Biochemist: The target is a helix-turn-helix domain-containing protein from Bacillales: MEYKMHVKEIDDYTDYPIDVLMGLTGLGKNTIEKLINEGKLTGIDKNGLTTINGKEFLEWSSSVNQTIDVEKTYYSKMKVDE

The starting binder is an antibody Fv: VH: QVQLQESGPGLVAPSQSLSITCTVSGFDLRFVPINWVRQPPGKGLEWLGMIEFHDFKGYNSALKSRLSISKDNSKSQVFLKMNSLHTDDTARYYCAREKRRSFAYWGQGTTLTVSS VL: DIVLTQSPASLSASVGETVTITCRASGNIKNRLAWYQQKQGKSPQLLVYSASNLADGVPSRFSGSGSGTQYSLKINSLQPEDFGSYYCQHYDGYSATFGGGTKLEIK

Predicted structure:
Amino acid sequence: MEYKMHVKEIDDYTDYPIDVLMGLTGLGKNTIEKLINEGKLTGIDKNGLTTINGKEFLEWSSSVNQTIDVEKTYYSKMKVDE
Amino acid sequence: QVQLQESGPGLVAPSQSLSITCTVSGFDLRFVPINWVRQPPGKGLEWLGMIEFHDFKGYNSALKSRLSISKDNSKSQVFLKMNSLHTDDTARYYCAREKRRSFAYWGQGTTLTVSS
Amino acid sequence: DIVLTQSPASLSASVGETVTITCRASGNIKNRLAWYQQKQGKSPQLLVYSASNLADGVPSRFSGSGSGTQYSLKINSLQPEDFGSYYCQHYDGYSATFGGGTKLEIK
Repeated sequence: MEYKMHVKEIDDYTDYPIDVLMGLTGLGKNTIEKLINEGKLTGIDKNGLTTINGKEFLEWSSSVNQTIDVEKTYYSKMKVDE
Repeated sequence: QVQLQESGPGLVAPSQSLSITCTVSGFDLRFVPINWVRQPPGKGLEWLGMIEFHDFKGYNSALKSRLSISKDNSKSQVFLKMNSLHTDDTARYYCAREKRRSFAYWGQGTTLTVSS
Repeated sequence: DIVLTQSPASLSASVGETVTITCRASGNIKNRLAWYQQKQGKSPQLLVYSASNLADGVPSRFSGSGSGTQYSLKINSLQPEDFGSYYCQHYDGYSATFGGGTKLEIK
């Protein structure tokens, strides 16, 4: 399944916890963790949380034209926000 | 339309506590840090503190013992509390939204007067 | 804690002149410096972020420069709307401080 991720609100000067990055982009947790494990994104510990730098994320997302093959379950969770 | 609006008591007696509310709209408070700044009459800007993701906070070291910042994401509100007020705390109080580690959006401010 | 020393504290100039305001940091702030304009009775407005980048909608007659501990804001060809107060700010994402301000008045 291909997903066009939302990157308009990503600030290149901010380090985002994974759950915040999920909310901003619509990506699932497993997708982001896979990207870290594959070395496509760098996870940095900040205050006990794994964070991803916004500039690094924007550079990676541009290299894939904001489009990635993602698991359906994580995408659906990101779309349902009560 | 990004908007921030401060509201507070206006006038407070010395030694009392202050609570100012910043109500925001046009963005999701869960994903954007908020900063507090004050300006005494005729004087410069003074940073007070910030709140970001997972309630991580930073405070002006000179005021830290008297300051508390909190938020309610569901109400789109950020709260500034300050204890043990002095007349020197008389100022206009602003909240601001951060972008690129700069304060790109400001409220109009609310005036606090500390007087007997 | 970083201390910002802003100079001059006040400045008189005529419309059409070019002015420069300086901001010196007590330590290397790695271009983490912003400039704000504040007109009397109004909220501050962002002019420059990251030392040299103009914020959206800011006229090109404004420019920021500097590195390390020494930074400047330059205003070319002053317009009537440019008179007011100017502040530099350091912010590292956790702690911020402002310079003392520069009041720019019409001569």

How does it sit?

Structural biologist: Structures and outcomes here are all computed, with no affinity measured. Numbering runs sequentially along each chain, heavy (HC) and light (LC). HC Phe31 in CDR-H1 rests on a target helix, with HC Phe53 and His54 of CDR-H2 alongside, around target Pro17. CDR-H3 meets a target loop, where HC Arg97 forms a salt bridge with Glu9 and HC Arg100 and Arg101 lie against Tyr13. LC Ser50 hydrogen-bonds to that tyrosine.

Biochemist: HC Phe31 covers target Val20, Gly23 and Leu24. Is the F31D variant predicted to bind worse than the starting design?

Structural biologist: Yes, worse, and it has no reliable pose. Burying a carboxylate against that nonpolar helix face probably costs too much in lost hydration. The starting design remains the incumbent.

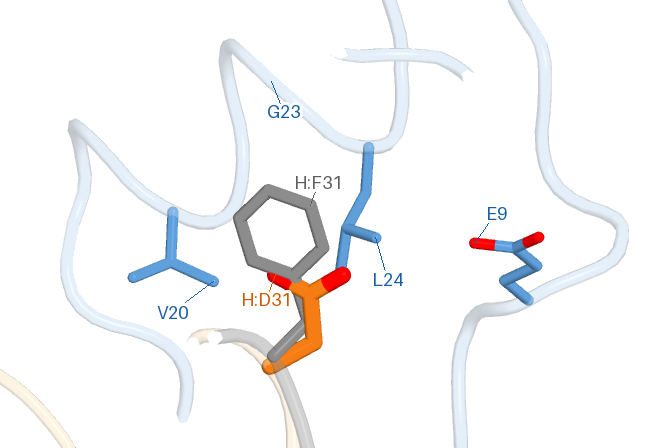
HC F31D near target Val20, Gly23 and Leu24, with the old side chain gray, the new one orange and target residues blue. Throughout, dashed lines are the polar contacts of just the one model drawn; a bond that most other predictions lack is treated as absent in the text.

Biochemist: LC Tyr49, in the framework, grazes target Tyr13. Does Y49R give the target a stronger predicted partner?

Structural biologist: No, an equivalent one, so the incumbent stays. The arginine finds no lasting contact, and the tyrosine was probably contributing little.

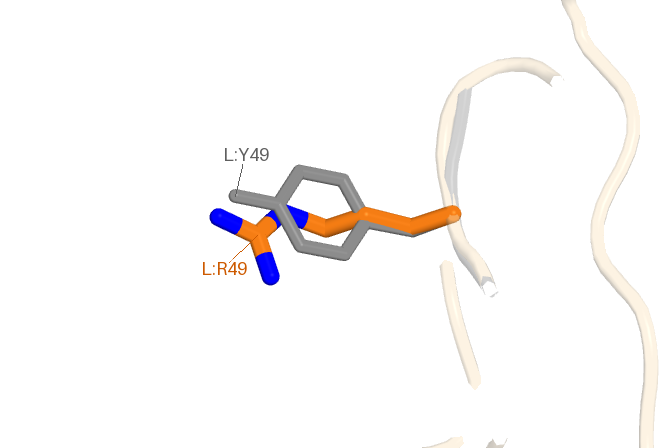
LC Y49R, with the old binder laid onto the new pose and no target residue close enough to draw.

Biochemist: HC Pro33 in CDR-H1 has no consistent target contact. Is P33K expected to enhance or reduce affinity?

Structural biologist: To enhance it, and this becomes the incumbent. The lysine only brushes target Tyr13 and Thr14, but the pose shifts. HC Glu98 and the HC Arg101 backbone gain hydrogen bonds to target Tyr13, and LC Tyr94 gains one to target Lys46. The benefit may come largely from that reseating.

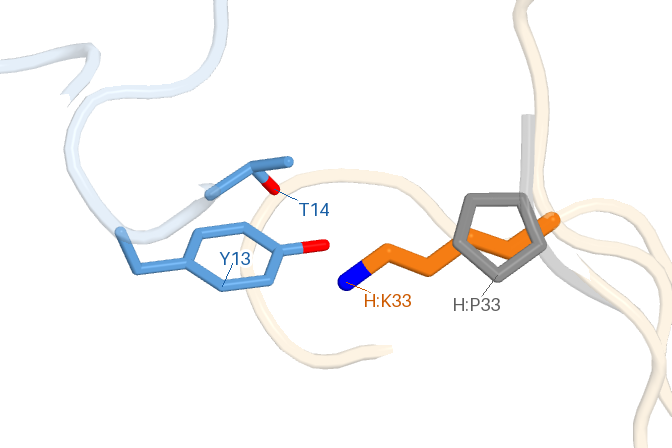
HC P33K with target Tyr13 and Thr14.

Biochemist: HC His54 lies against target Pro17 and Leu49 and hydrogen-bonds to Asp19. Is H54F modelled as a worse binder than the incumbent?

Structural biologist: Yes, far worse, with no trustworthy pose, so histidine stays. Phenylalanine offers a ring but cannot hydrogen-bond, which would plausibly leave target Asp19 covered and without a partner.

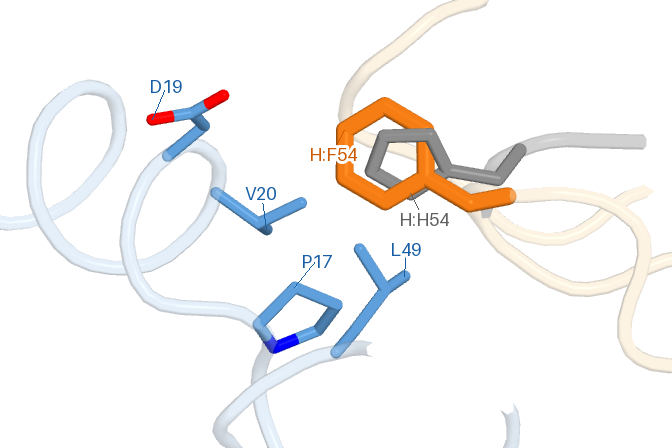
HC H54F among target Pro17, Asp19, Val20 and Leu49.

Biochemist: HC Phe56 in CDR-H2 rests on target Asn47 and Leu49. Would F56N make a stronger partner in the predictions?

Structural biologist: No, a comparable one, and it isn't kept. The asparagine just reaches target Asn47, the pose moves, and the hydrogen bonds gained with P33K disappear. Apparently neither they nor this ring are indispensable.

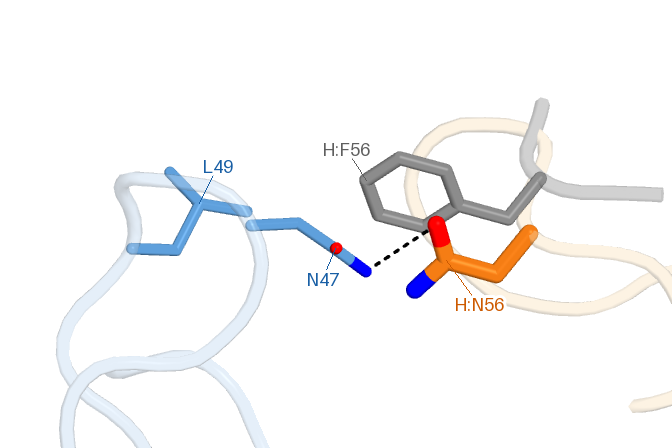
HC F56N with target Asn47 and Leu49.

Biochemist: Back to HC Phe31, on target Val20, Gly23 and Leu24. Should we expect F31M to raise or lower affinity?

Structural biologist: Neither, so phenylalanine stays. Methionine packs only against target Val20, while HC Glu52 gains a salt bridge to target Lys46 and HC Phe56 settles against that lysine. Those gains may offset the reduced coverage of the helix.

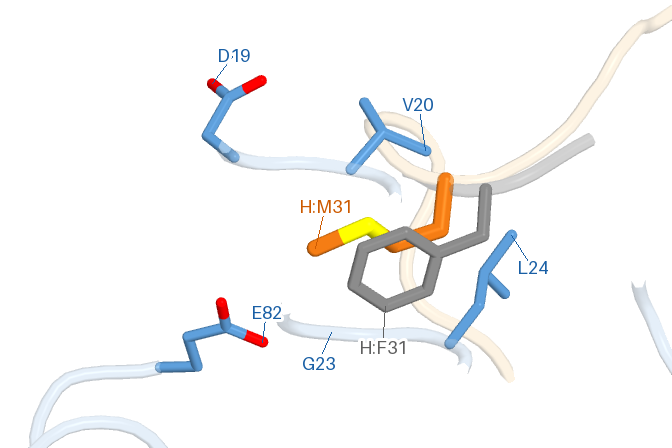
HC F31M near target Asp19, Val20, Gly23 and Leu24.

Biochemist: HC Glu98 in CDR-H3 hydrogen-bonds to target Tyr13. Is E98L predicted to bind worse?

Structural biologist: No, they're comparable, and the incumbent holds. Leucine skims target Asp11, and LC Arg32 now packs against target Tyr13. The HC Arg101 backbone and LC Tyr94 lose their hydrogen bonds, so this looks like an even exchange of contacts.

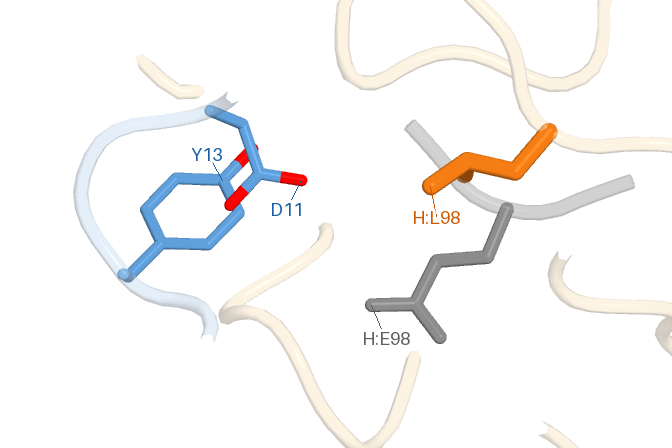
HC E98L with target Asp11 and Tyr13.

Biochemist: HC Arg30 grazes target Val20, and HC His54 meets target Pro17, Asp19 and Leu49. Do R30S and H54R together give a stronger predicted partner?

Structural biologist: No, a weaker one, and neither is kept. HC Ser30 still grazes target Val20. HC Arg54 forms a salt bridge with target Asp19 and keeps Leu49, but leaves Pro17. The pose shifts, bringing HC Arg100 onto target Tyr13 while HC Glu98 and Arg101 lose hydrogen bonds to it. Arginine may fit less snugly than histidine, though the two substitutions can't be separated.

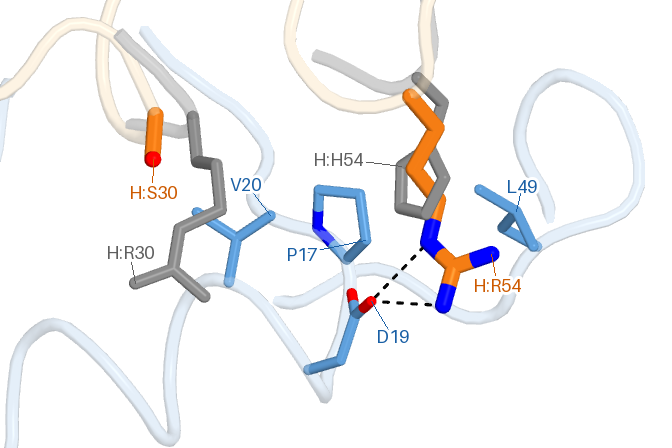
HC R30S and H54R with target Pro17, Asp19, Val20 and Leu49.

Biochemist: HC Lys57 in CDR-H2 makes no sustained contact with the target. Is K57T expected to be affinity-enhancing or affinity-reducing?

Structural biologist: Enhancing, so it joins P33K in the incumbent. Threonine makes no sustained contact either, and the contacts don't explain the gain.

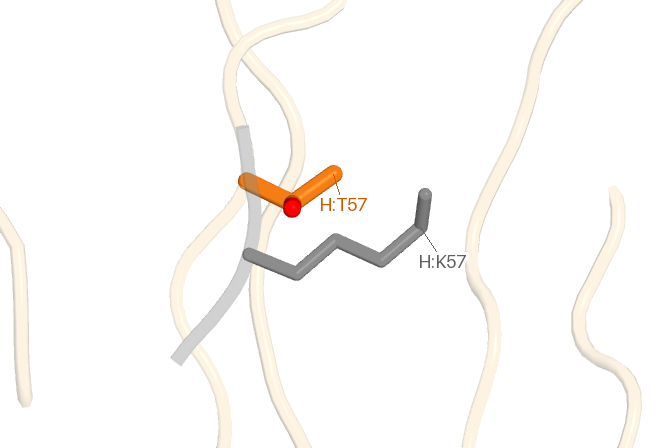
HC K57T, with no target residue near enough to draw.

Biochemist: HC Lys99 in CDR-H3 forms a salt bridge with target Glu9. Is K99F worse in predicted binding?

Structural biologist: No, it's better, and we carry it forward. The ring lies along target Glu9, Ile10 and Asp11, and the pose shifts. HC Arg100 packs against target Asp11 and gains a backbone hydrogen bond to it, and HC Arg101 bonds to the backbone of target Tyr13. HC Glu98 loses its bond to Tyr13 but escapes the like charge of Asp11, while HC Phe56 leaves target Leu49. Broad packing on this loop seems worth more than the lysine's salt bridge.

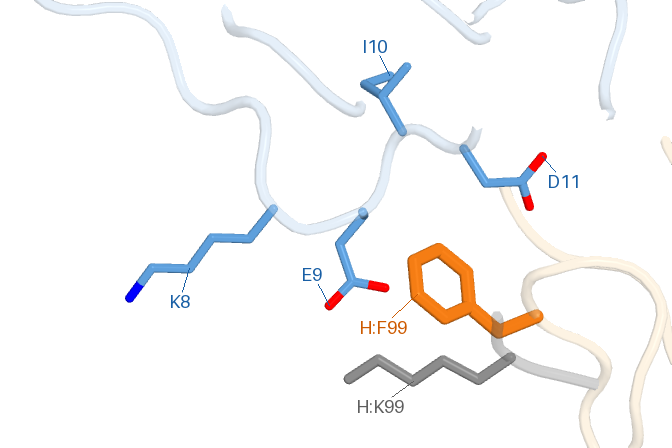
HC K99F beside target Lys8, Glu9, Ile10 and Asp11.

Biochemist: HC Phe31 still covers target Val20, Gly23 and Leu24. In this background, does F31M make a stronger modelled partner?

Structural biologist: No, a weaker one, so it is dropped. Methionine reaches the same residues, but HC Lys33 loses a hydrogen bond it has been making to target Thr14. That may be the cost. The same substitution was neutral earlier, so its effect appears to depend on its surroundings.

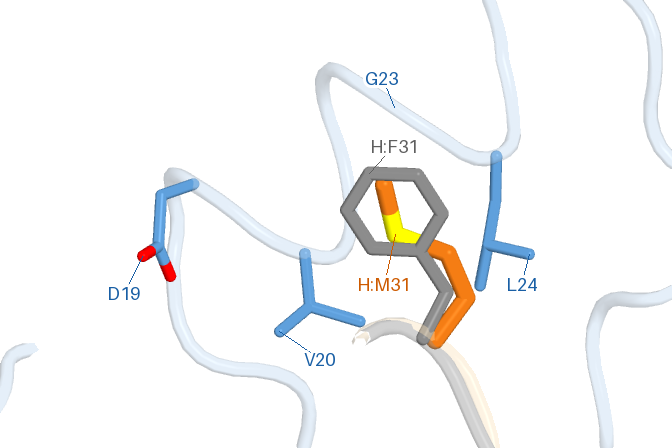
HC F31M against target Asp19, Val20, Gly23 and Leu24.

Biochemist: HC Phe99 lies along target Glu9, Ile10 and Asp11. Which way is F99I expected to move affinity?

Structural biologist: Far down, so phenylalanine stays. Isoleucine holds no steady contact. HC Arg100 stops packing on target Asp11, and HC Arg101 and LC Ser50 lose hydrogen bonds to target Tyr13. A new bond from HC Glu98 to Tyr13 and a salt bridge from HC Arg101 to target Asp12 don't compensate. The site probably needs the ring's reach and flat face, beyond mere hydrophobicity.

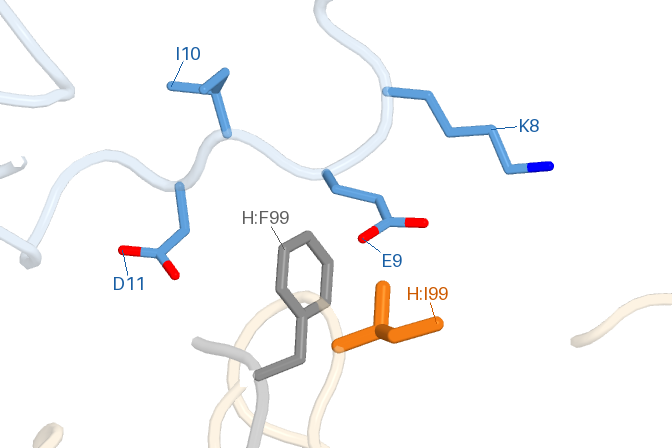
HC F99I near target Lys8, Glu9, Ile10 and Asp11.

Biochemist: Take HC F31L, at the contact with target Val20, Gly23 and Leu24, together with LC D92E, whose CDR-L3 aspartate has no stable contact. Is that variant predicted to bind worse?

Structural biologist: No, better, and both enter the incumbent. Leucine covers the same helix patch and LC Glu92 stays unengaged, while HC Arg101 and LC Ser50 lose hydrogen bonds to target Tyr13. Leucine may fit the helix more neatly, but neither substitution can be credited alone.

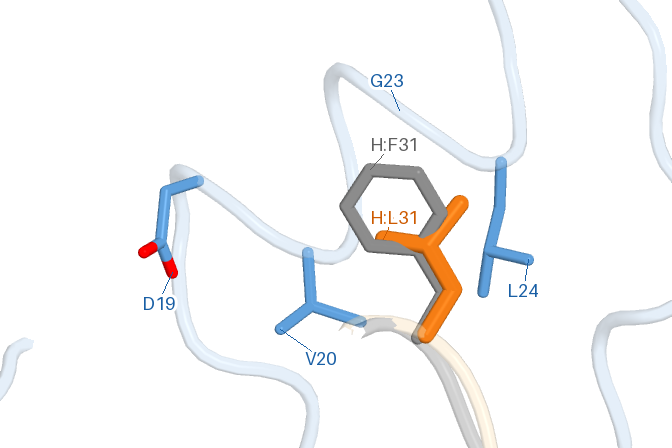
HC F31L with target Asp19, Val20, Gly23 and Leu24.

Biochemist: HC Phe53 packs against target Thr14, Tyr16, Pro17 and Val20, and HC Phe56 against target Asn47 and Leu49. Do F53S and F56D yield a stronger computed partner?

Structural biologist: No, a far weaker one, and the incumbent stands. Serine only brushes target Val20, and aspartate has no lasting contact. Since F56N was tolerated, I suspect the lost packing of HC Phe53, although the new charge at HC position 56 could also hurt.

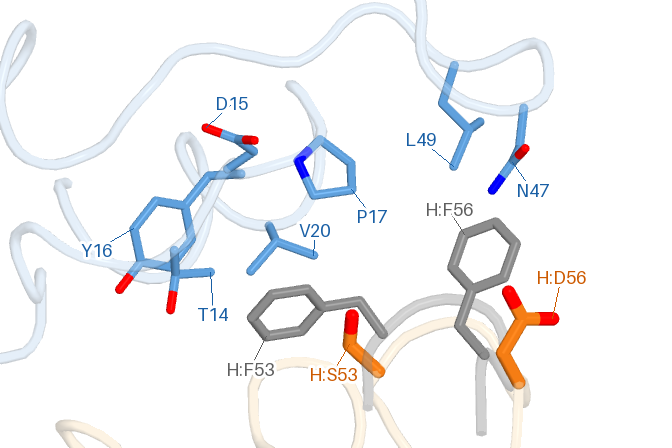
HC F53S and F56D with target Thr14, Tyr16, Pro17, Val20, Asn47 and Leu49.

Biochemist: HC Arg97 pairs with target Glu9, and HC Glu98 now just grazes target Tyr13. Is R97K with E98K expected to enhance or reduce affinity?

Structural biologist: To reduce it greatly, so both are discarded. HC Lys97 keeps the salt bridge, HC Lys98 pairs with target Asp11, and HC Arg101 pairs with target Asp12. HC Lys98 and LC Tyr91 also pack on target Tyr13. However, HC Phe99 slides from target Ile10 and Asp11 toward Lys8, and HC Arg100 loses its backbone bond to Asp11. Disturbing that fit probably outweighs the added salt bridges, whichever substitution is responsible.

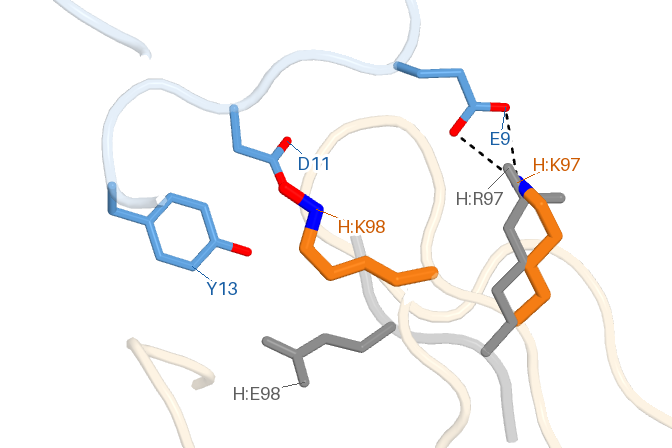
HC R97K and E98K with target Glu9, Asp11 and Tyr13.

Biochemist: HC Leu31 covers target Val20, Gly23 and Leu24, and HC His54 meets target Pro17, Asp19 and Leu49. Is L31F with H54Y predicted to bind worse?

Structural biologist: Yes, worse, so the incumbent remains. Phenylalanine covers the same patch, and tyrosine keeps the histidine's contacts, hydrogen bond included, while also packing on target Asp19. HC Arg100 loses its backbone bond to target Asp11. The larger rings may nudge the binder out of place, but their effects aren't separable.

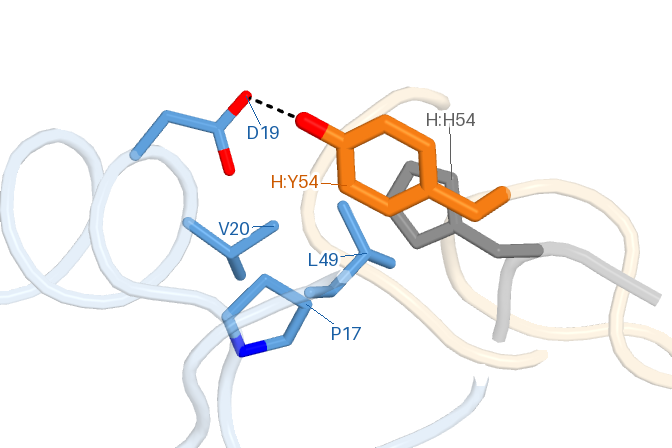
HC H54Y among target Pro17, Asp19, Val20 and Leu49.

Biochemist: Which design is best overall?

Structural biologist: The one carrying HC F31L, P33K, K57T and K99F with LC D92E. It is predicted to bind far better than the start, with a confidently modelled interface. Its sequence is: VH: QVQLQESGPGLVAPSQSLSITCTVSGFDLRLVKINWVRQPPGKGLEWLGMIEFHDFTGYNSALKSRLSISKDNSKSQVFLKMNSLHTDDTARYYCAREFRRSFAYWGQGTTLTVSS VL: DIVLTQSPASLSASVGETVTITCRASGNIKNRLAWYQQKQGKSPQLLVYSASNLADGVPSRFSGSGSGTQYSLKINSLQPEDFGSYYCQHYEGYSATFGGGTKLEIK

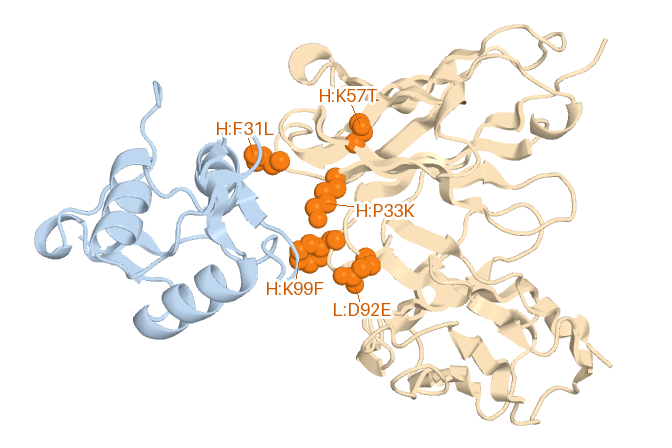
The final complex, with the target pale blue, the binder pale orange and side chains that differ from the start as orange spheres.

Biochemist: So what does this target want from a binder?

Structural biologist: The predictions favor an interface carried by the heavy chain. On the helix, they favor a nonpolar side chain at HC position 31, leucine in the best design, over target Val20, Gly23 and Leu24. Beside it, they favor keeping HC Phe53 across target Thr14, Tyr16, Pro17 and Val20, and HC His54, which combines compact packing with a hydrogen bond to target Asp19. HC Lys33 bonds to target Thr14, while HC position 56 is more forgiving.

On the acidic loop, they favor an aromatic ring at HC position 99 along target Glu9 to Asp11. Around it, HC Arg97 pairs with Glu9, the HC Arg100 backbone bonds to Asp11, and HC Arg101 rests on Tyr13.

They disfavor aspartate at HC position 31, phenylalanine at 54, isoleucine at 99, stripping both CDR-H2 phenylalanines, and adding salt bridges at the expense of packing.